A tryptophan on a strand of aminoglycoside-2''-adenylyltransferase from Paenibacillus stands out in a site crowded with charged side chains. This enzyme is our target, and the binder is a 64-residue miniprotein.

The target's sequence: MRTDYDHWRPISIPDAVRIFADIPVHWYVAGGWALDLHLGEQTREHDDIDILILREEQAVVYAALAQDWTLYKADQGTLSLWEEGEYLYSVGDVWVSKDHKAPFSFQIMLVETEGDHWIYRREPSIRRSLRDIALKTEQGVPYLKPEIQLLYKGGSKNIREKDERDFMKVLPCLNDTARVWLAHALRTQFPEGHPWLDSLNTMA

The starting binder: MKMTLDEVFRKYKEEGLSAKELFDLLKESGHSGVYDPDATDNTFLDSPTVSRYIRLIVDPDYMD

Predicted complex (target, then binder):
């Protein structure tokens, strides 16, 4: 059980690639780094690094990481050890450190799927083929498509200044299909309205 | 007199505070970057510490 929730020393994108490249699972850079990878430059400091995996592939990821890393279930206010042989049915977030005293190095987000589709757990009617949730950099680094990452940011109950800045930086780089998809997703999650919808409207 | 982040989030969980009550408590306790859901200027949380606590306790999808 760890309680030092603010003890972080995030790894770099190249470090994350070295850790995950040989793991035979779907994995994607997520969070603010996914947006910066899409923009082709680092636009701000990042306080952590998010790696998205499929829930059904967790056992392969655990087996690959547990020899060199300590994995903690982030569940309802606690960081407890992810035990060998334990299957995570509902935990969505795993914090990873080098050992039980080391600062946290990265996060693993476990996402829901049904068949070949990614499921957005905040609003499960929002879903997409797994073939259509990610892009790659020229170097082959996989990252979430910007409209999906912006949905995670805008779909939060609490939109931060950095989330707003990320949205405004990425918005000019969204193609028409991505803008329409994000607007539809936000309307679905927030039937009463969402502040980003005005900017996603091409007439605004 | 200021509550620590651990004390604020313990109170949130144990007393069943609303999101508004949590953010009011964070603001009153001096934790910078606190979002005020009632603010018309949409003051945003931009504290890594608060973001980590929110992610751990409230919203596992609350990414960087």
């Amino acid at each position: 059980m760890r309680t030092d929730y603010d003890h972080w020393r995030p790894i770099s994108i190249p470090d994350a690639v070295r850790i995950f490249a040989d793991i035979p699972v779907h994995w994607y850079v997520a969070g603010g780094w996914a947006l910066d990878l899409h923009l082709g430059e680092q636009t701000r400091e990042h306080d952590d690094i998010d790696i998205l995996i499929l829930r059904e592939e967790q056992a392969v990821v655990y087996a690959a990481l547990a020899q060199d890393w300590t994995l903690y279930k982030a569940d309802q206010g606690t960081l407890s050890l992810w035990e060998e042989g334990e299957y995570l049915y509902s935990v969505g977030d795993v914090w990873v450190s080098k050992d039980h005293k080391a600062p946290f190095s990265f996060q693993i987000m476990l996402v829901e799927t049904e068949g070949d589709h990614w499921i957005y757990r905040r609003e499960p009617s929002i879903r997409r083929s797994l073939r259509d949730i990610a892009l790659k950099t020229e170097q082959g680094v996989p990252y979430l498509k910007p409209e999906i990452q912006l949905l995670y940011k805008g779909g939060s109950k609490n939109i931060r200044e950095k989330d707003e800045r990320d949205f405004m930086k990425v918005l000019p780089c969204l193609n028409d299909t991505a803008r329409v998809w994000l607007a539809h997703a936000l309307r679905t999650q927030f039937p009463e309205g969402h502040p980003w919808l005005d900017s996603l409207n091409t007439m605004a | 007199m200021k509550m620590t982040l651990d004390e604020v989030f313990r109170k949130y969980k144990e007393e069943g505070l609303s999101a508004k009550e949590l953010f009011d408590l964070l603001k009153e306790s001096g934790h910078s970057g606190v979002y005020d859901p009632d603010a018309t200027d949409n003051t945003f949380l931009d504290s890594p510490t608060v973001s980590r606590y929110i992610r751990l306790i409230v919203d596992p999808d609350y990414m960087d």

Every structure and binding effect here is predicted by computation rather than measured at the bench.

That tryptophan is the target's Trp95. The binder approaches it with its third helix, then runs its tail toward the target's Arg44 and Lys162.

With D24N, does the binder become less sticky toward the target? No, it is predicted to become much stickier. Neither side chain at this second-helix position keeps a lasting contact with the target. Elsewhere, the binder's Arg10 and the backbone of its Leu17 gain hydrogen bonds to the target's Gln76 backbone and Lys157, respectively, and binder Thr43 replaces Phe44 against target Glu161. Removing the charge may act indirectly, but no local contact explains the gain. This variant becomes the running best.

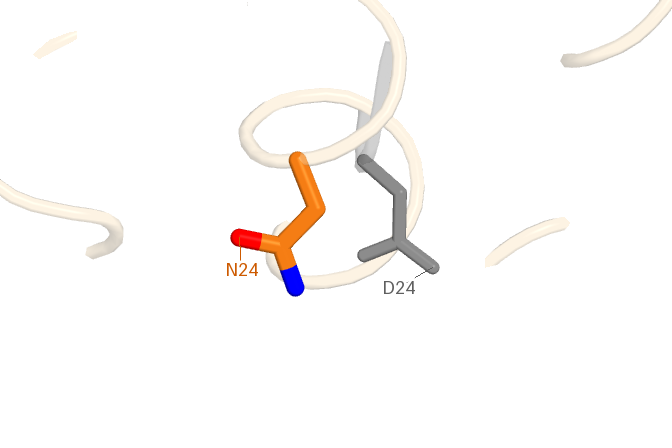
D24N, with the old side chain gray and the new one orange; target residues, otherwise blue, are too distant to be drawn. Here and below, any dashes link polar atoms that lie close in one sampled model; the discussion ignores those that don't recur across predictions.

What does S51K/I57F do to the strength of the complex? It strengthens the modelled complex. In the third helix, Ser51 hydrogen-bonds to the target's Arg160, whereas lysine forms a salt bridge with target Asp48 and takes over a hydrogen bond to Gln107 from the binder's Arg55. Phe57 keeps isoleucine's contact with target Gly77 and also reaches Tyr5. Either change could be responsible, and both are carried forward.

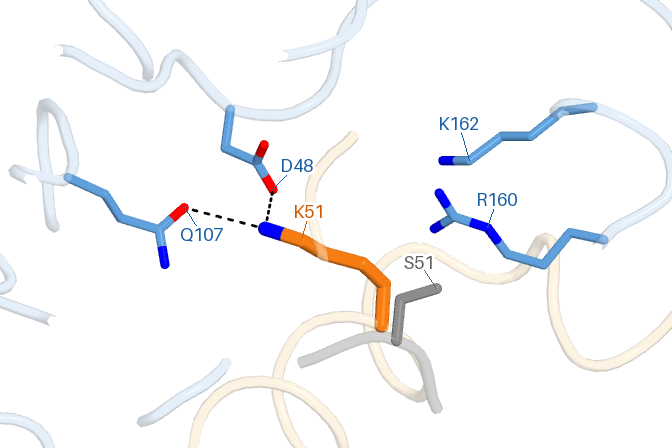
S51K with the target's Asp48, Gln107, Arg160 and Lys162.

Would you call L56S beneficial, detrimental or neutral? Detrimental, by prediction. Leu56, in the third helix, nestles among the target's Tyr5, Ala74, Gly77, Leu79 and Trp95. Serine preserves the backbone hydrogen bonds but rests against Tyr5 alone. A small polar side chain probably leaves this greasy pocket unfilled, and leucine stays.

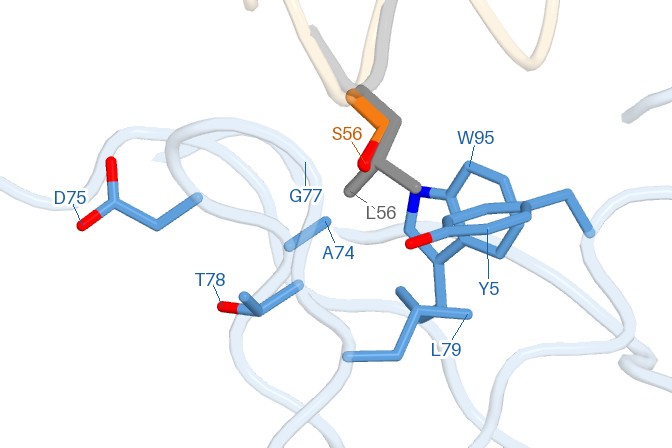
L56S with target residues including Tyr5, Ala74, Leu79 and Trp95.

Could you say whether D46Y is favourable for binding? No, it is predicted to be highly unfavourable. In the running best, the loop residue Asp46 hydrogen-bonds to the backbone of the target's Glu161 and Lys162 and pairs with Arg165. A bulky, neutral ring is unlikely to replace those interactions, though the variant cannot be placed reliably, so its contacts are unknown. The change is dropped.

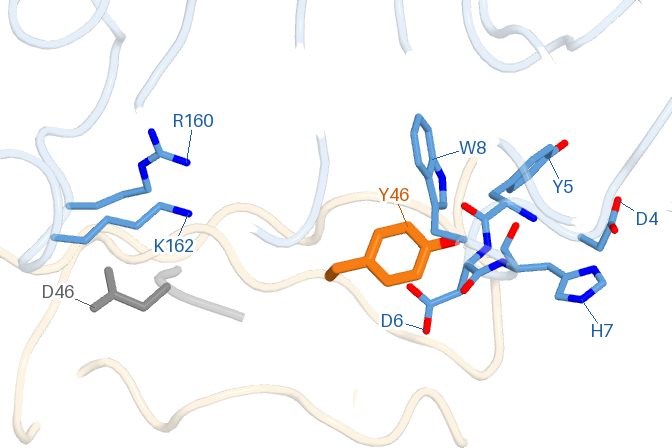
D46Y laid onto the earlier design's pose, with target residues including Tyr5, Asp6, Arg160 and Lys162.

Can K51R be regarded as beneficial for engaging the target? No, its computed effect is inconsequential. Arginine repeats lysine's salt bridge with target Asp48 and hydrogen bond to Gln107. The binder's Arg52 also gains a bridge to Asp48, but Arg51 lies near the target's positive Arg160, which may offset that. Lysine stays.

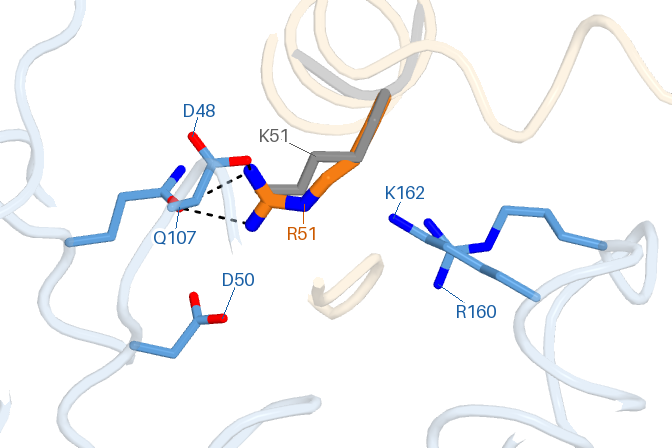
K51R with the target's Asp48, Asp50, Gln107, Arg160 and Lys162.

Does N42V/F57W strengthen or weaken the complex? It greatly weakens the predicted complex. In the binder's loop, Val42 loses asparagine's glancing contact with target Glu161, while Trp57 leaves target Tyr5 to lie against Gln76 and Gly77. Hydrogen bonds from the binder's Arg10, Tyr12 and Leu17 also vanish. The larger ring may shift the binder, but we cannot separate the two changes, and neither is kept.

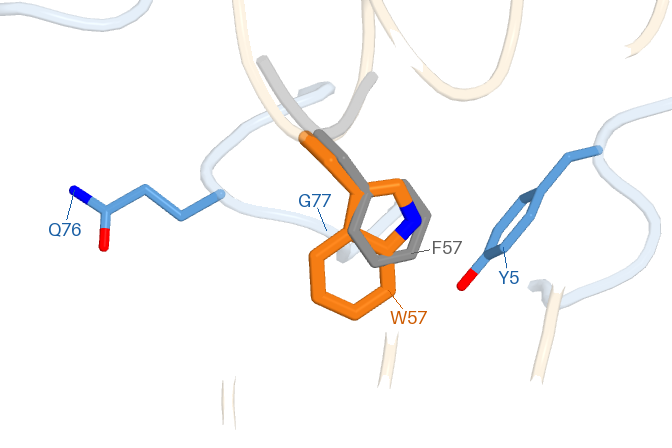
F57W with the target's Tyr5, Gln76 and Gly77.

With M3L/K51S, does the binder become less sticky? No, it is expected to be about equally sticky. Position 3, in the opening loop, has no persistent target contact either way. Ser51 trades the salt bridge with target Asp48 for its original hydrogen bond to Arg160, and the binder's Arg55 regains target Gln107. This suggests that Phe57 supplies much of the earlier S51K/I57F gain, although M3L clouds the comparison. The running best stands.

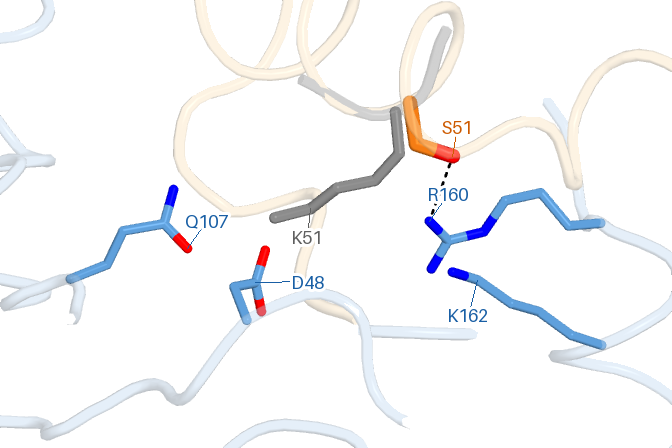
K51S with the target's Asp48, Gln107, Arg160 and Lys162.

What does R55M/L56F do to the strength of the complex? It sharply weakens the modelled complex. In the third helix, Met55 touches the target's Asp93, Trp95 and Gln107 but cannot make arginine's salt bridges with Asp50 and Asp93. Phe56 keeps leucine's pocket neighbours yet loses the backbone hydrogen bonds to target Gln76 and Gly77. Lost charge pairing, an oversized ring or both could be to blame, and the pair is discarded.

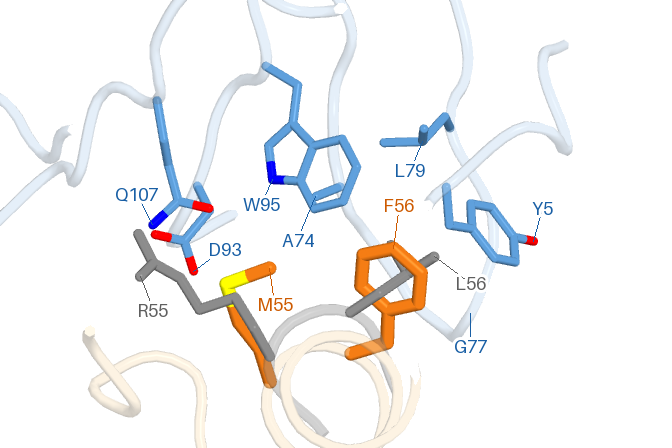
R55M/L56F with target residues including Tyr5, Gly77, Asp93 and Trp95.

Is D64L beneficial, detrimental or neutral? Detrimental to predicted binding. At the tip of the binder's tail, Asp64 forms salt bridges with the target's Arg44 and Lys162 and a hydrogen bond with His46. Leucine loses these, keeping the backbone bond to target Gly32 and leaning on Asp48. The acid's partners seem to outweigh any repulsion from Asp48, and aspartate stays.

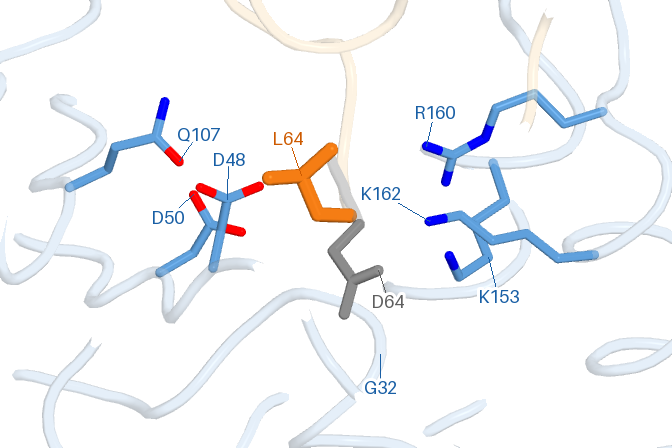
D64L with target residues including Gly32, Asp48, Lys153 and Lys162.

Would you say P60K is a favourable change? It is computed to be neither favourable nor harmful. The tail's Pro60 rests on target Gly92. Lysine instead hydrogen-bonds to the backbone of target Ser90, but brings its charge near the target's own Arg55 and Arg121. Gain and cost may cancel, and proline remains.

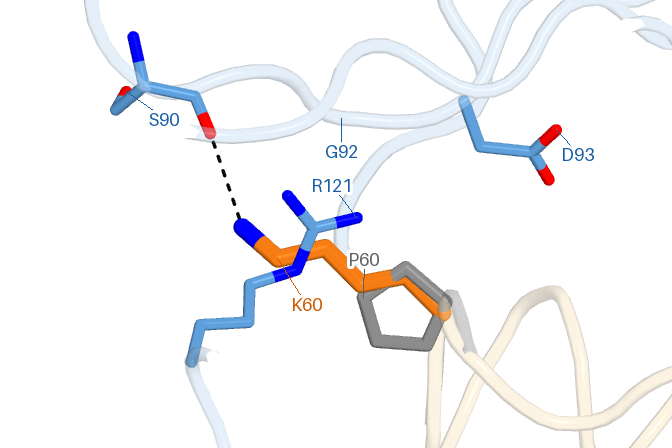
P60K with the target's Ser90, Gly92, Asp93 and Arg121.

Can Y12M be counted as beneficial? No, it is inconsequential in the prediction. Tyr12, in the first helix, hydrogen-bonds to target Asn158, which methionine only grazes. The binder's Tyr62 picks up a hydrogen bond to that asparagine's backbone, perhaps compensating. The running best is unchanged.

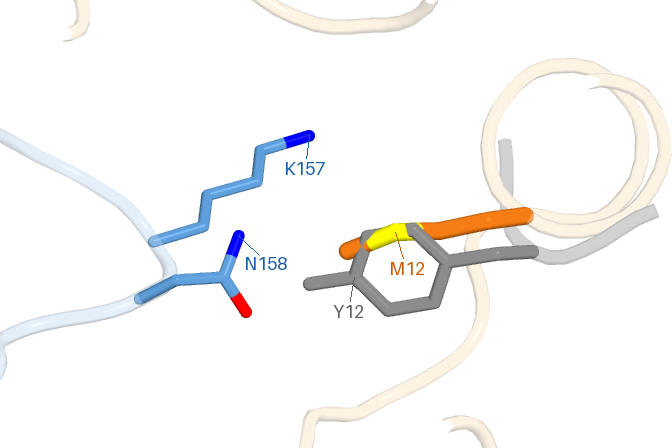
Y12M with the target's Lys157 and Asn158.

Does K51H strengthen or weaken the complex? It is predicted to do neither. Histidine exchanges lysine's salt bridge and Gln107 contact for hydrogen bonds to the target's Asp48 and Arg160. With both an acid and a base nearby, quite different polar side chains seem able to find a partner here. Lysine is retained.

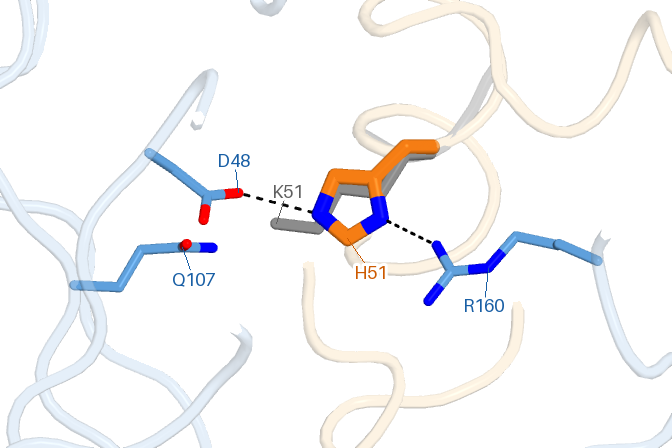
K51H with the target's Asp48, Gln107 and Arg160.

Does P37D/Y62F leave the binder less sticky? No, its modelled grip is about the same. Loop position 37 holds no regular contact with the target before or after. In the tail, Phe62 lies against target Ser156 and Arg160 just as tyrosine does, so the hydroxyl looks dispensable. Neither change is adopted.

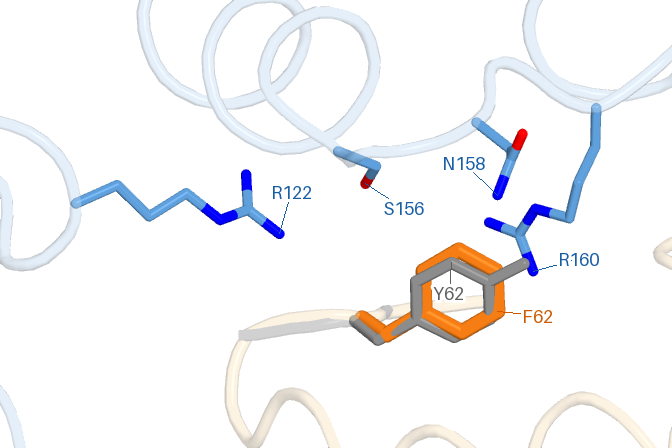
Y62F with the target's Arg122, Ser156, Asn158 and Arg160.

What does T43S/R52K do to the strength of the complex? Nothing notable, by prediction. Loop residue 43 brushes target Glu161 either way. In the third helix, Arg52 pairs with the target's Asp6, lies against Trp8 and Trp95 and hydrogen-bonds to the Asp47 backbone, while lysine keeps only Trp8. Binder Asn42 gains a hydrogen bond to Glu161, but the contacts do not really explain why the losses cost so little. The running best holds.

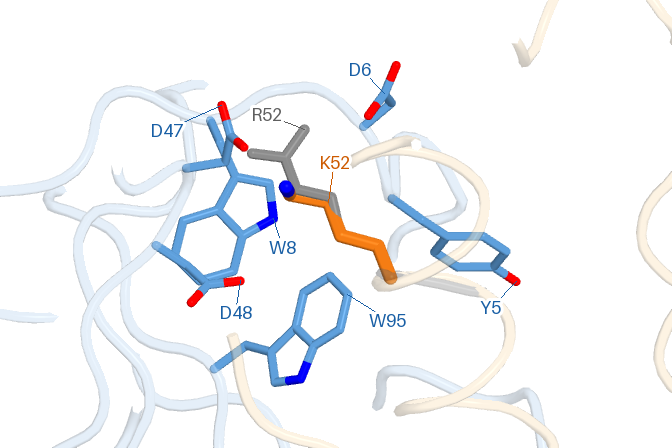
R52K with target residues including Asp6, Trp8, Asp47 and Trp95.

Which word fits R10N: beneficial, detrimental or neutral? Neutral, as computed. Arg10 reaches from the first helix to the backbone of target Gln76, and the shorter asparagine loses that hydrogen bond. The bond apparently contributes little, though arginine stays.

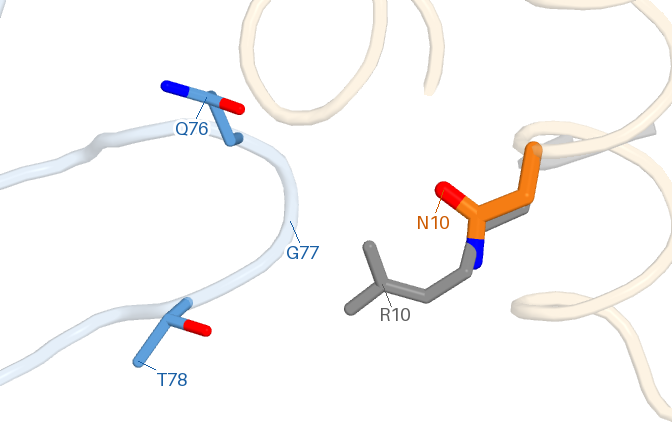
R10N with the target's Gln76, Gly77 and Thr78.

Is L56H a favourable change for binding the target? No, it is predicted to be unfavourable. Histidine keeps leucine's pocket neighbours and adds hydrogen bonds to the backbone of target Gly77 and Thr78. However, the backbone bond to target Gln76 goes, and the binder's Arg52 leaves Trp95. As with serine, a polar group probably suits this pocket poorly, even with added hydrogen bonds. Leucine is kept.

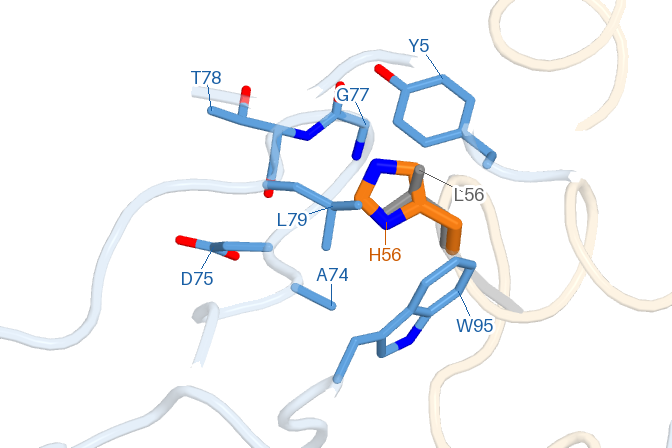
L56H with target residues including Tyr5, Gly77, Thr78 and Trp95.

The best design overall is D24N/S51K/I57F, predicted to bind far better than the start, with a confidently modelled interface.

Its sequence: MKMTLDEVFRKYKEEGLSAKELFNLLKESGHSGVYDPDATDNTFLDSPTVKRYIRLFVDPDYMD

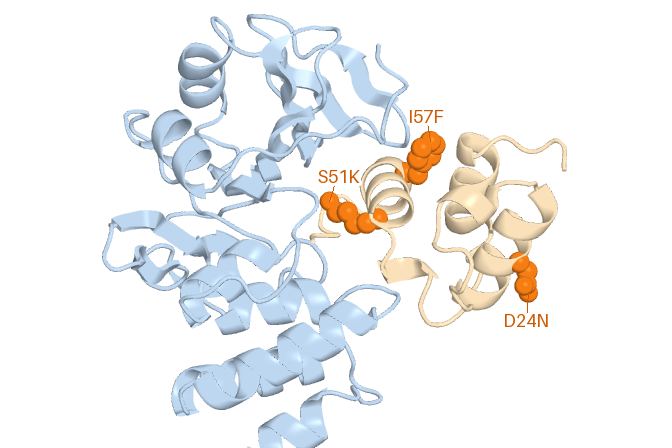
The whole final complex, with the target pale blue, the binder pale orange and the side chains changed by D24N/S51K/I57F as orange spheres.

So what does this target want? The predictions favour an interface carried by the binder's third helix and the loops on either side. They favour leucine at 56 for the pocket beside target Trp95 and, on evidence from paired changes, phenylalanine at 57 against Tyr5 and arginine at 55 facing Asp50 and Asp93. They favour aspartate at binder positions 46 and 64, where the target offers positive charges and hydrogen bonds. Away from the interface, asparagine is strongly preferred to aspartate at 24, for reasons that remain unclear.

Binder position 51 accepts several polar side chains, and 10, 12, 52, 60 and 62 tolerate the replacements tried. The predictions argue against polar residues at 56 and against trading the acids at 46 or 64 for bulky, uncharged groups. Less certainly, they also discourage removing the charge at 55 or enlarging the side chains at 56 and 57 beyond leucine and phenylalanine.